The starting design was a nanobody that lay against its target, N-(5'-phosphoribosyl)anthranilate isomerase from Parvularcula, using CDR3, parts of the other loops and one face of its framework. Every structure and binding effect described here was predicted by computation, not measured.

Target sequence: MTSPLLIKICGLRTSEDAMAAVDNGAQLGGLVFAQASPRRVNLREAHKVRDILFGNAEVVGLFADNAFEEIAATHNAVGLDRIQLHGGEDDAFAERIEKEIGLPVLRAIPVATAAEAEAADRRHASAFLFDAKPPEGSAQKGGHGVAFDWDALAGYKGERKFLLAGGLTPENVAEAIRAARQHSGFVGVDVSSGVERGKGVKDAGLIKAFIEAAKEA

Starting design: QVQLQESGGGLVQPGGSLRLSCAASGDIDEYAKMGWYRQAPGHQRELVAVKQPKNNTFYTESVKGRFTISRDNARKMVYLQMNSLKPEDTAVYYCNAKVILDDFEFRPSVFYWGQGTQVTVSS

Predicted structure:
């Protein structure tokens, strides 16, 4: 019996966004606390989103190079279920989160090549979020911007489970899922900008369309 | 499999008190997050209080200072003591448990809901 596909909607900022995610069946909702992000929430906003998510979905806190003490204080104020590390944090930092805060770590790994996917298995995490965006300076032929290539994930040989992220939209998520489903570690997808009508502004119709497309794949 | 059963609802006058109980059965342990939600007619279900493992307790703003959530892990019980009740507290109150699996399988949290108990605050 296979586990259901996990769907994470990240960058939730309002009660309306959280309700759109939950009402359509997302299993995880992301709150961004990374300092420079247009999706960053303050505690008042976080509480509103958390209150919608608590009984229906996991509350994931996204951090990027935030201080450990800030992450701990945020968890104590909000009640997070997982910590997503999206910066340049090292393995010791990820281990410290798991030991001292006591939450599983979802670790973002930028992946543009099979070698980068292979290297992910050396990193400490409870699970991975593969951000399959084209790297700057990619060796892509043709000269037209960088192609998003989910086949790079074939380089990952580890046992830890992962979410696929990076450039997903209602239009491409079904194809991404079909490509990624061949990997035994694949358990779901993550989206942020692909369901927005403007930078940091979620669109409920796009959230619904994304989740429906993901479920139908 | 977990089952949750609420009790203790009823009719009470403004300013009165009630204590809700939630009995949990099945495969639930001290690490589950347990809480109370409520739903008034014509409104969305809203968080009231959550008791997390260890130290964290959260209350929605409208009930802070009036409601107290507590937990008896040995009996698998969660309680909501509701004091200074107001007509605005009238709702069906639901017990909830969220179980987060901590393993390498990245399994989703499992959510359990009770059937609800009616609280009516009316003069």
């Amino acid at each position: 019996m296979t586990s259901p596909l996990l769907i994470k909607i990240c960058g939730l900022r309002t009660s309306e966004d959280a309700m759109a995610a939950v009402d359509n069946g997302a299993q995880l909702g992301g709150l961004v606390f990374a300092q420079a992000s247009p999706r960053r929430v303050n505690l008042r906003e976080a509480h509103k989103v958390r209150d919608i998510l608590f009984g229906n979905a996991e509350v994931v806190g996204l951090f990027a190079d935030n201080a450990f003490e800030e992450i701990a204080a945020t968890h104590n104020a909000v009640g997070l279920d997982r910590i997503q590390l999206h910066g340049g944090e090292d393995d010791a930092f990820a281990e410290r989160i798991e030991k001292e805060i006591g939450l599983p770590v979802l670790r973002a790994i930028p992946v543009a090549t099979a070698a980068e996917a292979e290297a992910a298995d050396r990193r400490h995490a409870s699970a991975f979020l593969f951000d399959a965006k084209p790297p700057e300076g990619s060796a892509q032929k043709g000269g037209h911007g960088v192609a998003f290539d989910w086949d790079a994930l074939a380089g990952y040989k580890g046992e830890r489970k992962f979410l696929l992220a990076g450039g997903l939209t209602p239009e491409n998520v079904a194809e991404a899922i079909r490509a990624a489903r061949q990997h035994s570690g694949f358990v779901g997808v993550d989206v942020s900008s692909g369901v927005e009508r403007g930078k940091g502004v979620k669109d409920a119709g796009l959230i619904k369309a994304f989740i429906e497309a993901a479920k139908e794949a | 499999q977990v089952q949750l059963q609420e009790s203790g609802g009823g009719l009470v006058q403004p300013g009165g008190s009630l204590r809700l109980s939630c009995a949990a059965s099945g495969d639930i342990d001290e690490y589950a997050k347990m809480g109370w939600y409520r739903q008034a007619p014509g409104h969305q279900r809203e968080l009231v209080a959550v008791k997390q493992p260890k130290n964290n307790t959260f209350y929605t703003e409208s009930v802070k200072g009036r409601f107290t959530i507590s937990r008896d892990n040995a009996r698998k019980m969660v309680y909501l003591q509701m004091n200074s009740l107001k007509p605005e507290d009238t709702a069906v109150y639901y017990c909830n448990a969220k179980v987060i699996l901590d393993d390498f399988e990245f399994r989703p949290s499992v959510f359990y809901w009770g059937q609800g108990t009616q609280v009516t605050v009316s003069s």

Numbering is sequential along each chain. Binder Y37, L47, V50 and W113 gathered around a target loop at F54 and G55, while binder K33 and K98 formed salt bridges with target D81. In CDR3, F106 reached a largely hydrophobic patch that included target L6, A127, L163 and V187. Each trial was compared with the parent sequence, meaning the best design up to that point.

Trial 1 made the changes F58→D/K98→D/F106→G. F58 had rested on target A77, V78 and G79, K98 had bonded to target D81 and the backbone of F54 and A57, and F106 had covered the hydrophobic patch. Predicted affinity was lower. The pose shifted, with D58 pairing with target R50 and the G106 backbone bonding to target S3. Lost packing or the added negative charge may have been responsible.

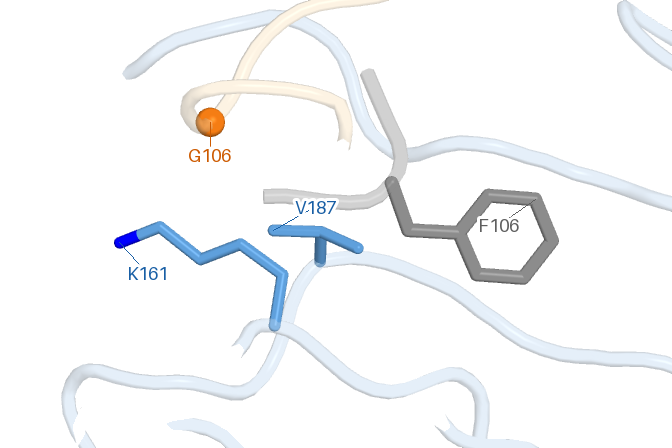
Binder F106→G near target K161 and V187, with the old binder laid onto the new pose (old side chain gray, new orange, target blue). Each close-up shows one of several predicted models, with close polar atoms joined by dashes; the text follows the consensus of the predictions, so the two can differ.

Trial 2 tested N96→D, at a CDR3 residue that only grazed target G55. The result was a large predicted loss. The aspartate grazed G55 too, and contacts elsewhere rearranged only modestly, which hardly explains the size of the effect. One possibility is that a charge beside the interface gave up water without finding a partner.

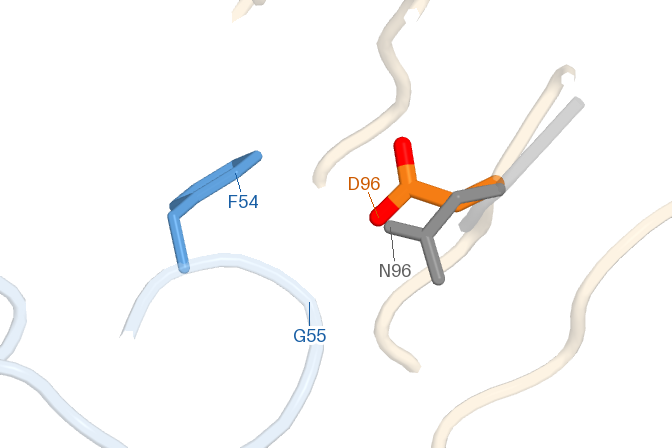
Binder N96→D beside target F54 and G55.

Trial 3 combined N56→D/K98→S/F106→T. Binder N56 had brushed target N76, K98 had paired with target D81, and F106 had occupied the hydrophobic patch. The set was predicted to be tolerated. The pose shifted, bringing backbone hydrogen bonds from T106 to target S3 and from L101 to target R82. These may have compensated, although similar bonds had not rescued trial 1.

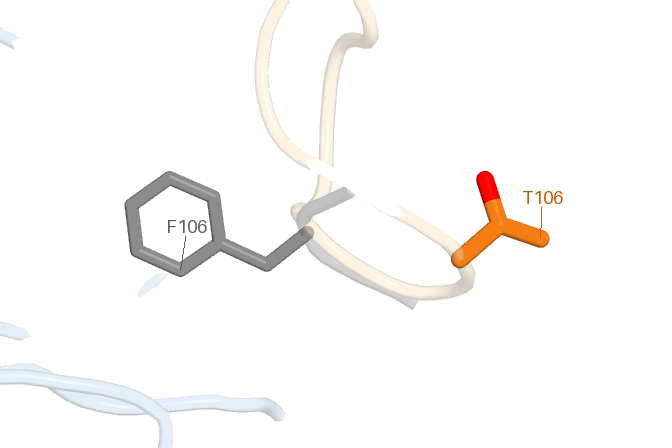
Binder F106→T, with the old binder laid onto the new pose.

In trial 4, F58→M/F104→E replaced one ring lying on target A77 to G79 and another at the fringe of target S126 and K161. The predicted effect was negative. Methionine still met target N76, V78 and G79, while glutamate only skimmed target K161. Either the lost ring at 58 or the acid at 104 could have been the cost.

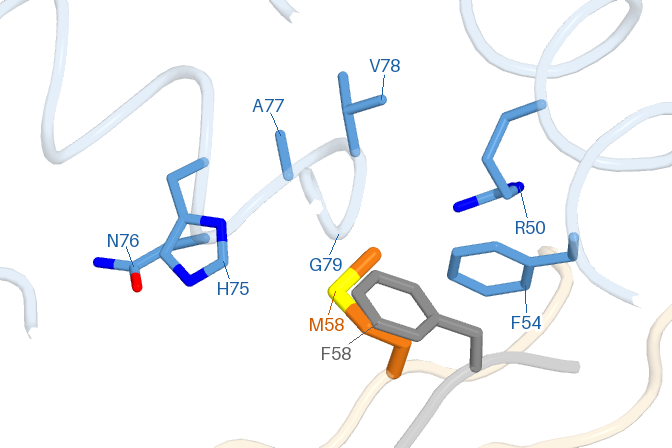
Binder F58→M among target R50, F54 and H75 to G79.

Trial 5 introduced F58→Y/F111→P. F58 had contacted target A77 to G79, and F111 had lain across target G55, N56 and A57. By the model, this variant was less likely to bind. Tyrosine kept only target A77, proline scarcely reached the target loop, and binder S109 lost a hydrogen bond to target E58. Proline, small and restrictive to the backbone, seems the likelier cause.

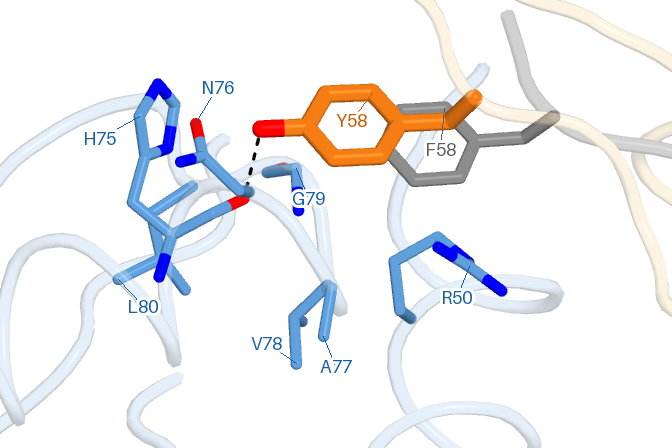
Binder F58→Y with target R50 and H75 to L80.

Trial 6 applied N56→L/F58→I/F104→S. Binder N56 and F104 had been loosely associated with target N76 and with S126 and K161, respectively, while F58 had covered target A77 to G79. Predicted affinity was about the same. Leucine settled against target H75 and N76, isoleucine retained only target G79, and serine stayed peripheral. New packing at 56 may have offset the reduction at 58.

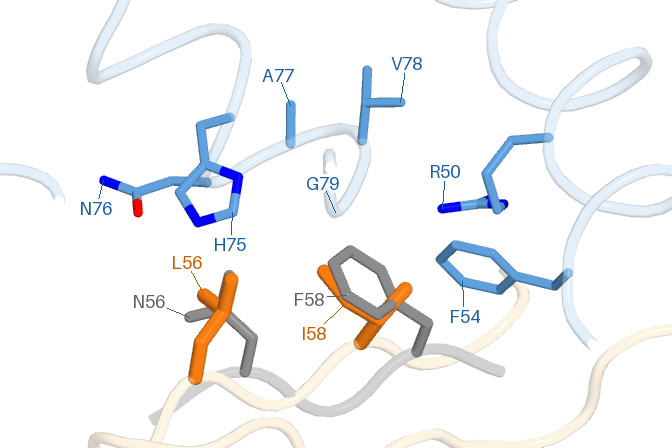
Binder F58→I and N56→L near target R50, F54 and H75 to G79.

Trial 7 tried V50→L/R107→K. V50 had touched target F54, and the R107 backbone had bonded to target R82. The predicted effect was neutral. Leucine reached target R50 as well as F54, whereas lysine lacked the backbone bond. These conservative changes may have cancelled, or each may have mattered little.

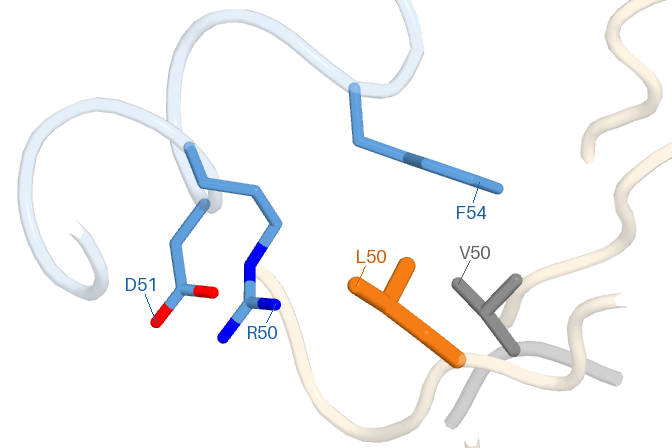
Binder V50→L beside target R50, D51 and F54.

Trial 8 made the single change F106→L, where the ring had contacted target L6, L28, R82, L106, A127, K161, L163 and V187. This was predicted to be advantageous, and the variant became the parent sequence. Leucine kept target L6, A127, L163 and V187, while binder F104 gained contact with target E98 and L103. The smaller side chain perhaps let CDR3 resettle while still covering the heart of the patch.

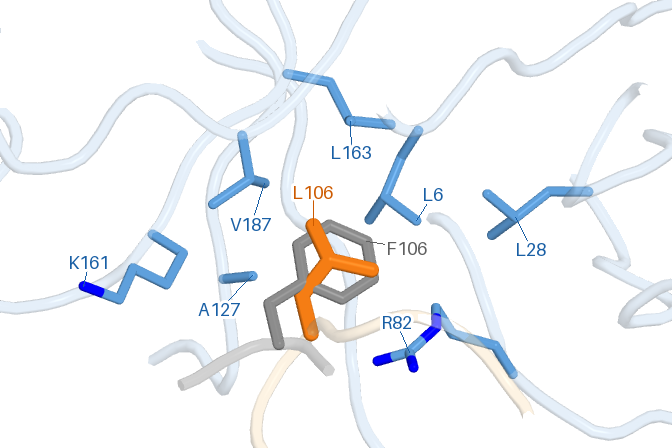
Binder F106→L among target L6, L28, R82, A127, K161, L163 and V187.

Trial 9 paired K98→Q/F111→Y. K98 had formed a salt bridge with target D81, and F111 had rested on target G55 to A57. Predicted affinity was higher, and both changes were carried forward. Tyrosine stayed on target G55 and N56 and hydrogen-bonded to the backbone of A57. Glutamine made little contact, but binder Q52 picked up target D81. Adding a polar bond while keeping the ring plausibly helped, though neither change was tested alone.

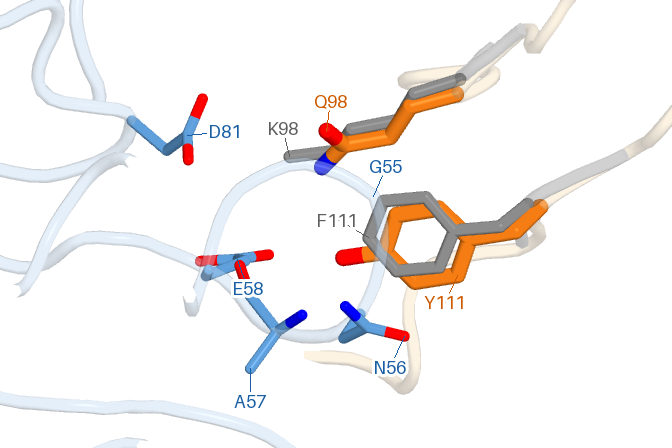
Binder F111→Y and K98→Q with target G55 to E58 and D81.

Trial 10 tested F58→Y by itself, at a ring that now touched target F54 and N76 to G79. The model found binding about equally likely. Tyrosine kept much of that packing and bonded to the backbone of target H75, while binder Q52 lost its bond to target D81. This tolerance adds to the suspicion that proline was the problem in trial 5.

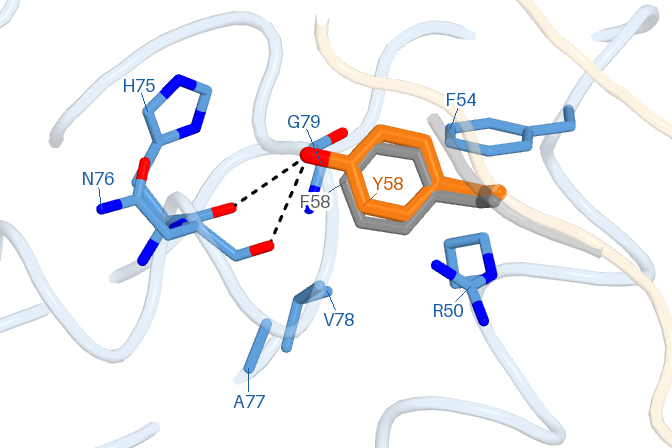
Binder F58→Y against target R50, F54 and H75 to G79.

In trial 11, I100→R replaced a residue with no consistent target contact. There was no clear predicted gain or loss. Arginine formed a salt bridge with target E58 but also came near target R82, so attraction and repulsion may have balanced.

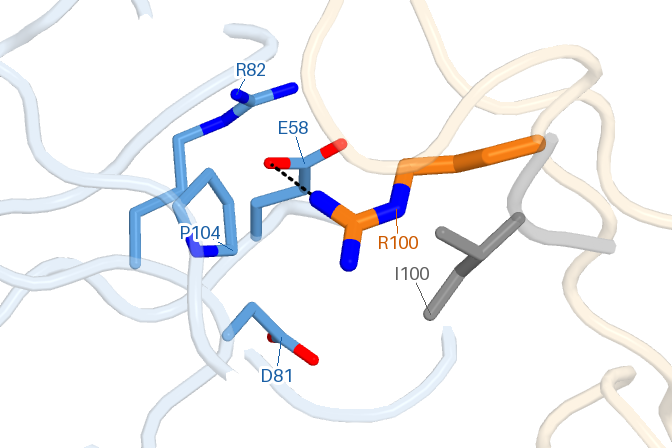
Binder I100→R near target E58, D81, R82 and P104.

Trial 12 made the change F104→R, removing a ring that lay on target E98, G102, L103 and P104. It was predicted to be tolerated. Arginine only brushed target S126 and K161, while binder S109 regained a backbone bond to target E58. The ring's contacts were apparently replaceable.

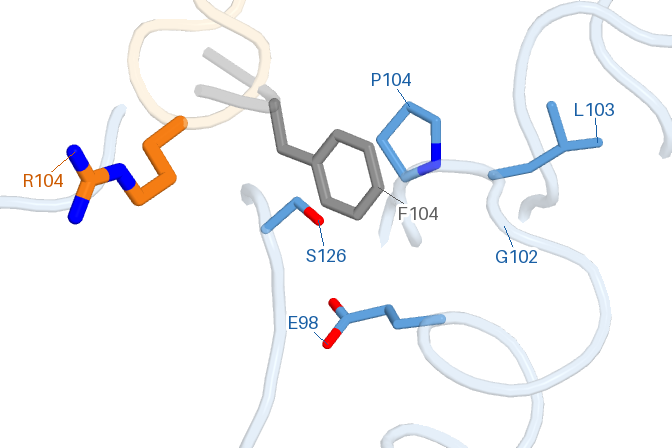
Binder F104→R with target E98, G102 to P104 and S126.

Trial 13 combined F104→D/S109→L/Y111→F. F104 had lain on target E98 and G102 to P104, S109 had hydrogen-bonded to target E58, and Y111 to the backbone of target A57. The combination was predicted to be damaging. Aspartate leaned on target K161, and the other replacements touched their old partners without hydrogen-bonding to them. Losing those bonds is a plausible cause, as is the acid at 104.

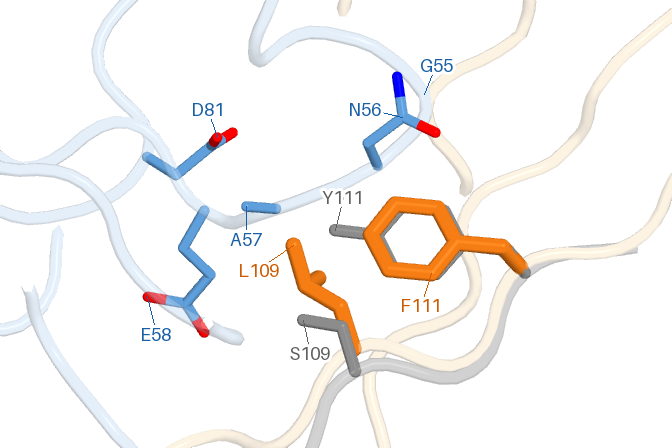
Binder Y111→F and S109→L beside target G55 to E58 and D81.

Trial 14 introduced F104→Y/L106→F. F104 had covered the target surface around L103, and binder L106 had sat on target L6, A127, L163 and V187. Predicted affinity hardly moved. Phenylalanine spread more widely over the patch and binder E105 paired with target K161, but tyrosine made little contact. One set of interactions seems to have been traded for another.

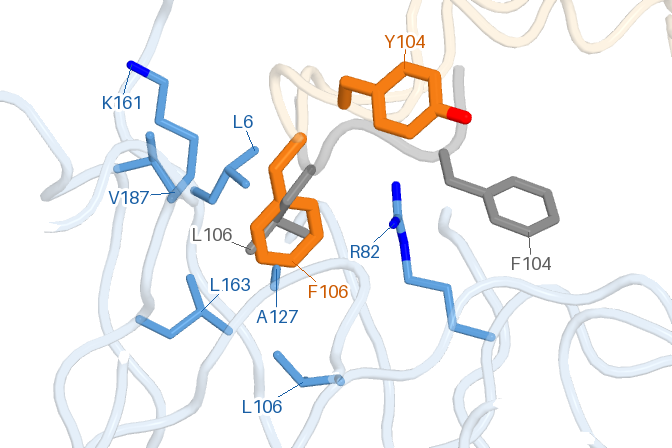
Binder L106→F and F104→Y with target L6, R82, L106, A127, K161, L163 and V187.

Trial 15 shortened a side chain touching target F54 with V50→A. The predicted effect was negligible. Alanine still reached that ring, although binder K33 lost contact with it. Together with trial 7, this suggests some freedom of size at position 50.

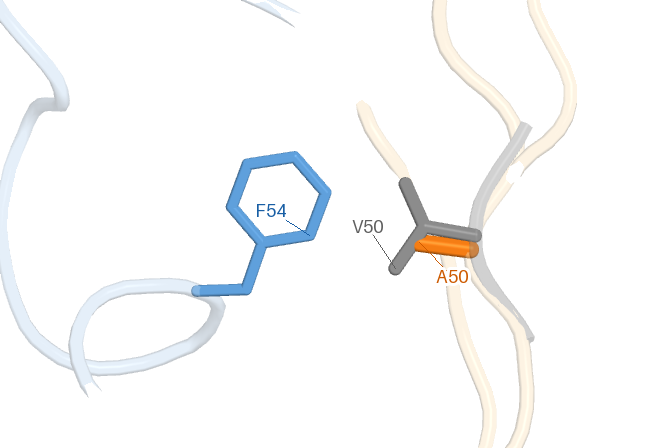
Binder V50→A next to target F54.

Trial 16 applied Q52→K/R107→T. Q52 had hydrogen-bonded to target D81 and the backbone of G79 and L80, while R107 had only skirted target L6 and E58. A predicted loss followed. Lysine formed a salt bridge with target D81, touched F54 and kept the G79 bond, but lost the one to L80. Threonine remained marginal, and binder N56 and F58 lost contacts with target H75 and A77. The new charge may not have repaid the disturbance to CDR2, though threonine cannot be excluded.

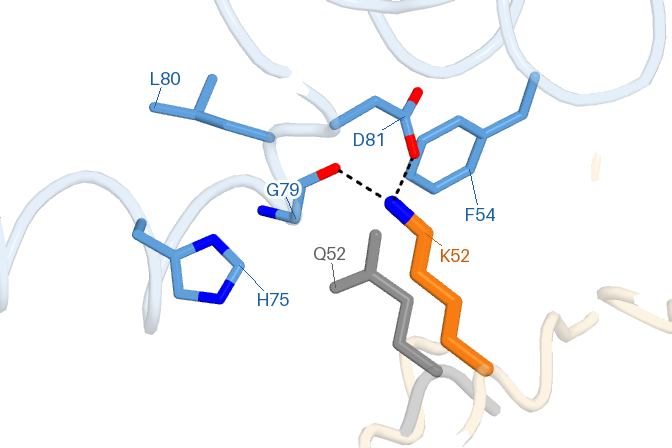
Binder Q52→K among target F54, H75 and G79 to D81.

Trial 17 isolated L106→F, at the leucine resting on target L6, A127, L163 and V187. By the model, binding was about as likely as before. The ring recovered its broad footprint, while binder F104 let go of target E98 and L103. The advantage of leucine in trial 8 therefore seems to have depended on the surrounding sequence.

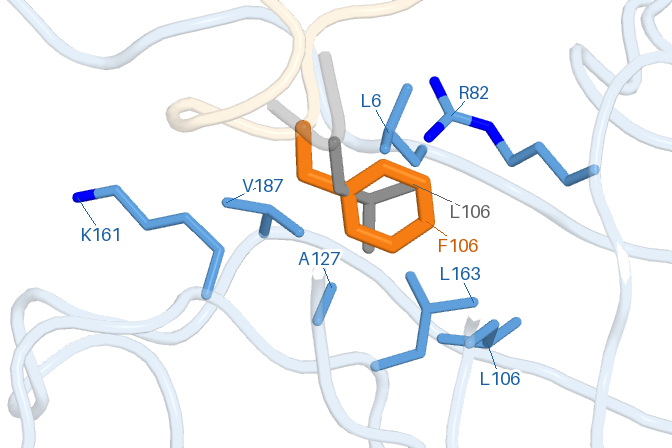
Binder L106→F against target L6, R82, L106, A127, K161, L163 and V187.

Trial 18 brought together N56→L/I100→R/P108→A. Binder N56 had hydrogen-bonded to target H75, I100 had lacked a steady partner, and P108 had rested on target P4 and L6. The predicted effect was positive, and the changes were kept. Leucine lay against target H75 and N76, and arginine now bridged both target E58 and D81, also bonding to the D81 backbone, though still near R82. Alanine made only light contact. Removing proline may have let arginine sit better than in trial 11, but the contributions cannot be separated.

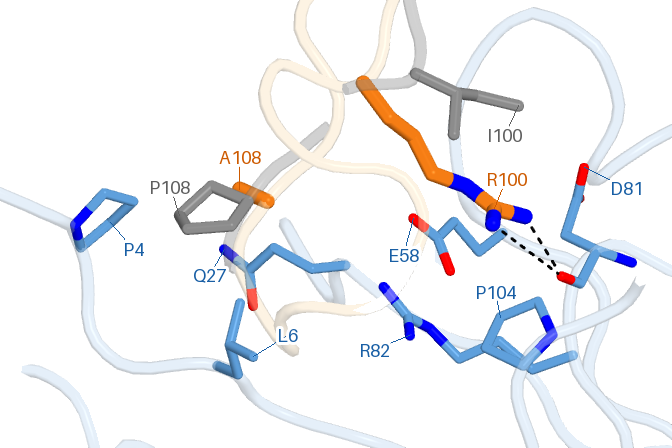
Binder I100→R and P108→A with target P4, L6, Q27, E58, D81, R82 and P104.

That variant was the best overall. It carried N56→L/K98→Q/I100→R/F106→L/P108→A/F111→Y and was, by the model, far more likely to bind than the starting design, with a confidently predicted interface.

Final design: QVQLQESGGGLVQPGGSLRLSCAASGDIDEYAKMGWYRQAPGHQRELVAVKQPKNLTFYTESVKGRFTISRDNARKMVYLQMNSLKPEDTAVYYCNAQVRLDDFELRASVYYWGQGTQVTVSS

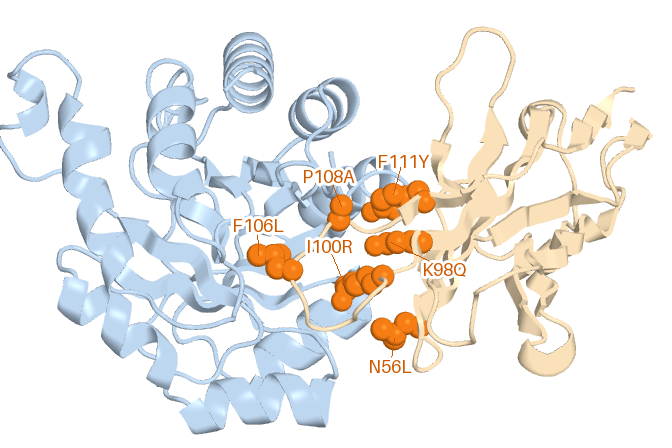
The whole final complex, target pale blue and binder pale orange, with side chains that differ from the start as orange spheres.

Against this target, the predictions favor hydrophobic cover in three places. Binder Y37, L47, V50 and W113 surround target F54 and G55, with latitude in size at 50. An aromatic ring at binder 58, accompanied by leucine at 56, suits target H75 to G79. Leucine or phenylalanine at binder 106 suits the patch around target L6 and L163.

They also favor well-placed polar partners: binder K33 and R100 facing the acidic surface of target D81 and E58, serine at 109 bonding to target E58, and glutamine at 52 and tyrosine at 111 bonding to exposed target backbone. Most of this support comes from contacts or combined changes, and arginine at 100 brought no predicted gain alone.

The clearest thing to avoid is aspartate at binder 96. On the weaker evidence of combined changes, the predictions also disfavor acids at binder 58, 98 and 104, proline at 111, lysine at 52, and removing the hydroxyls at 109 and 111 together.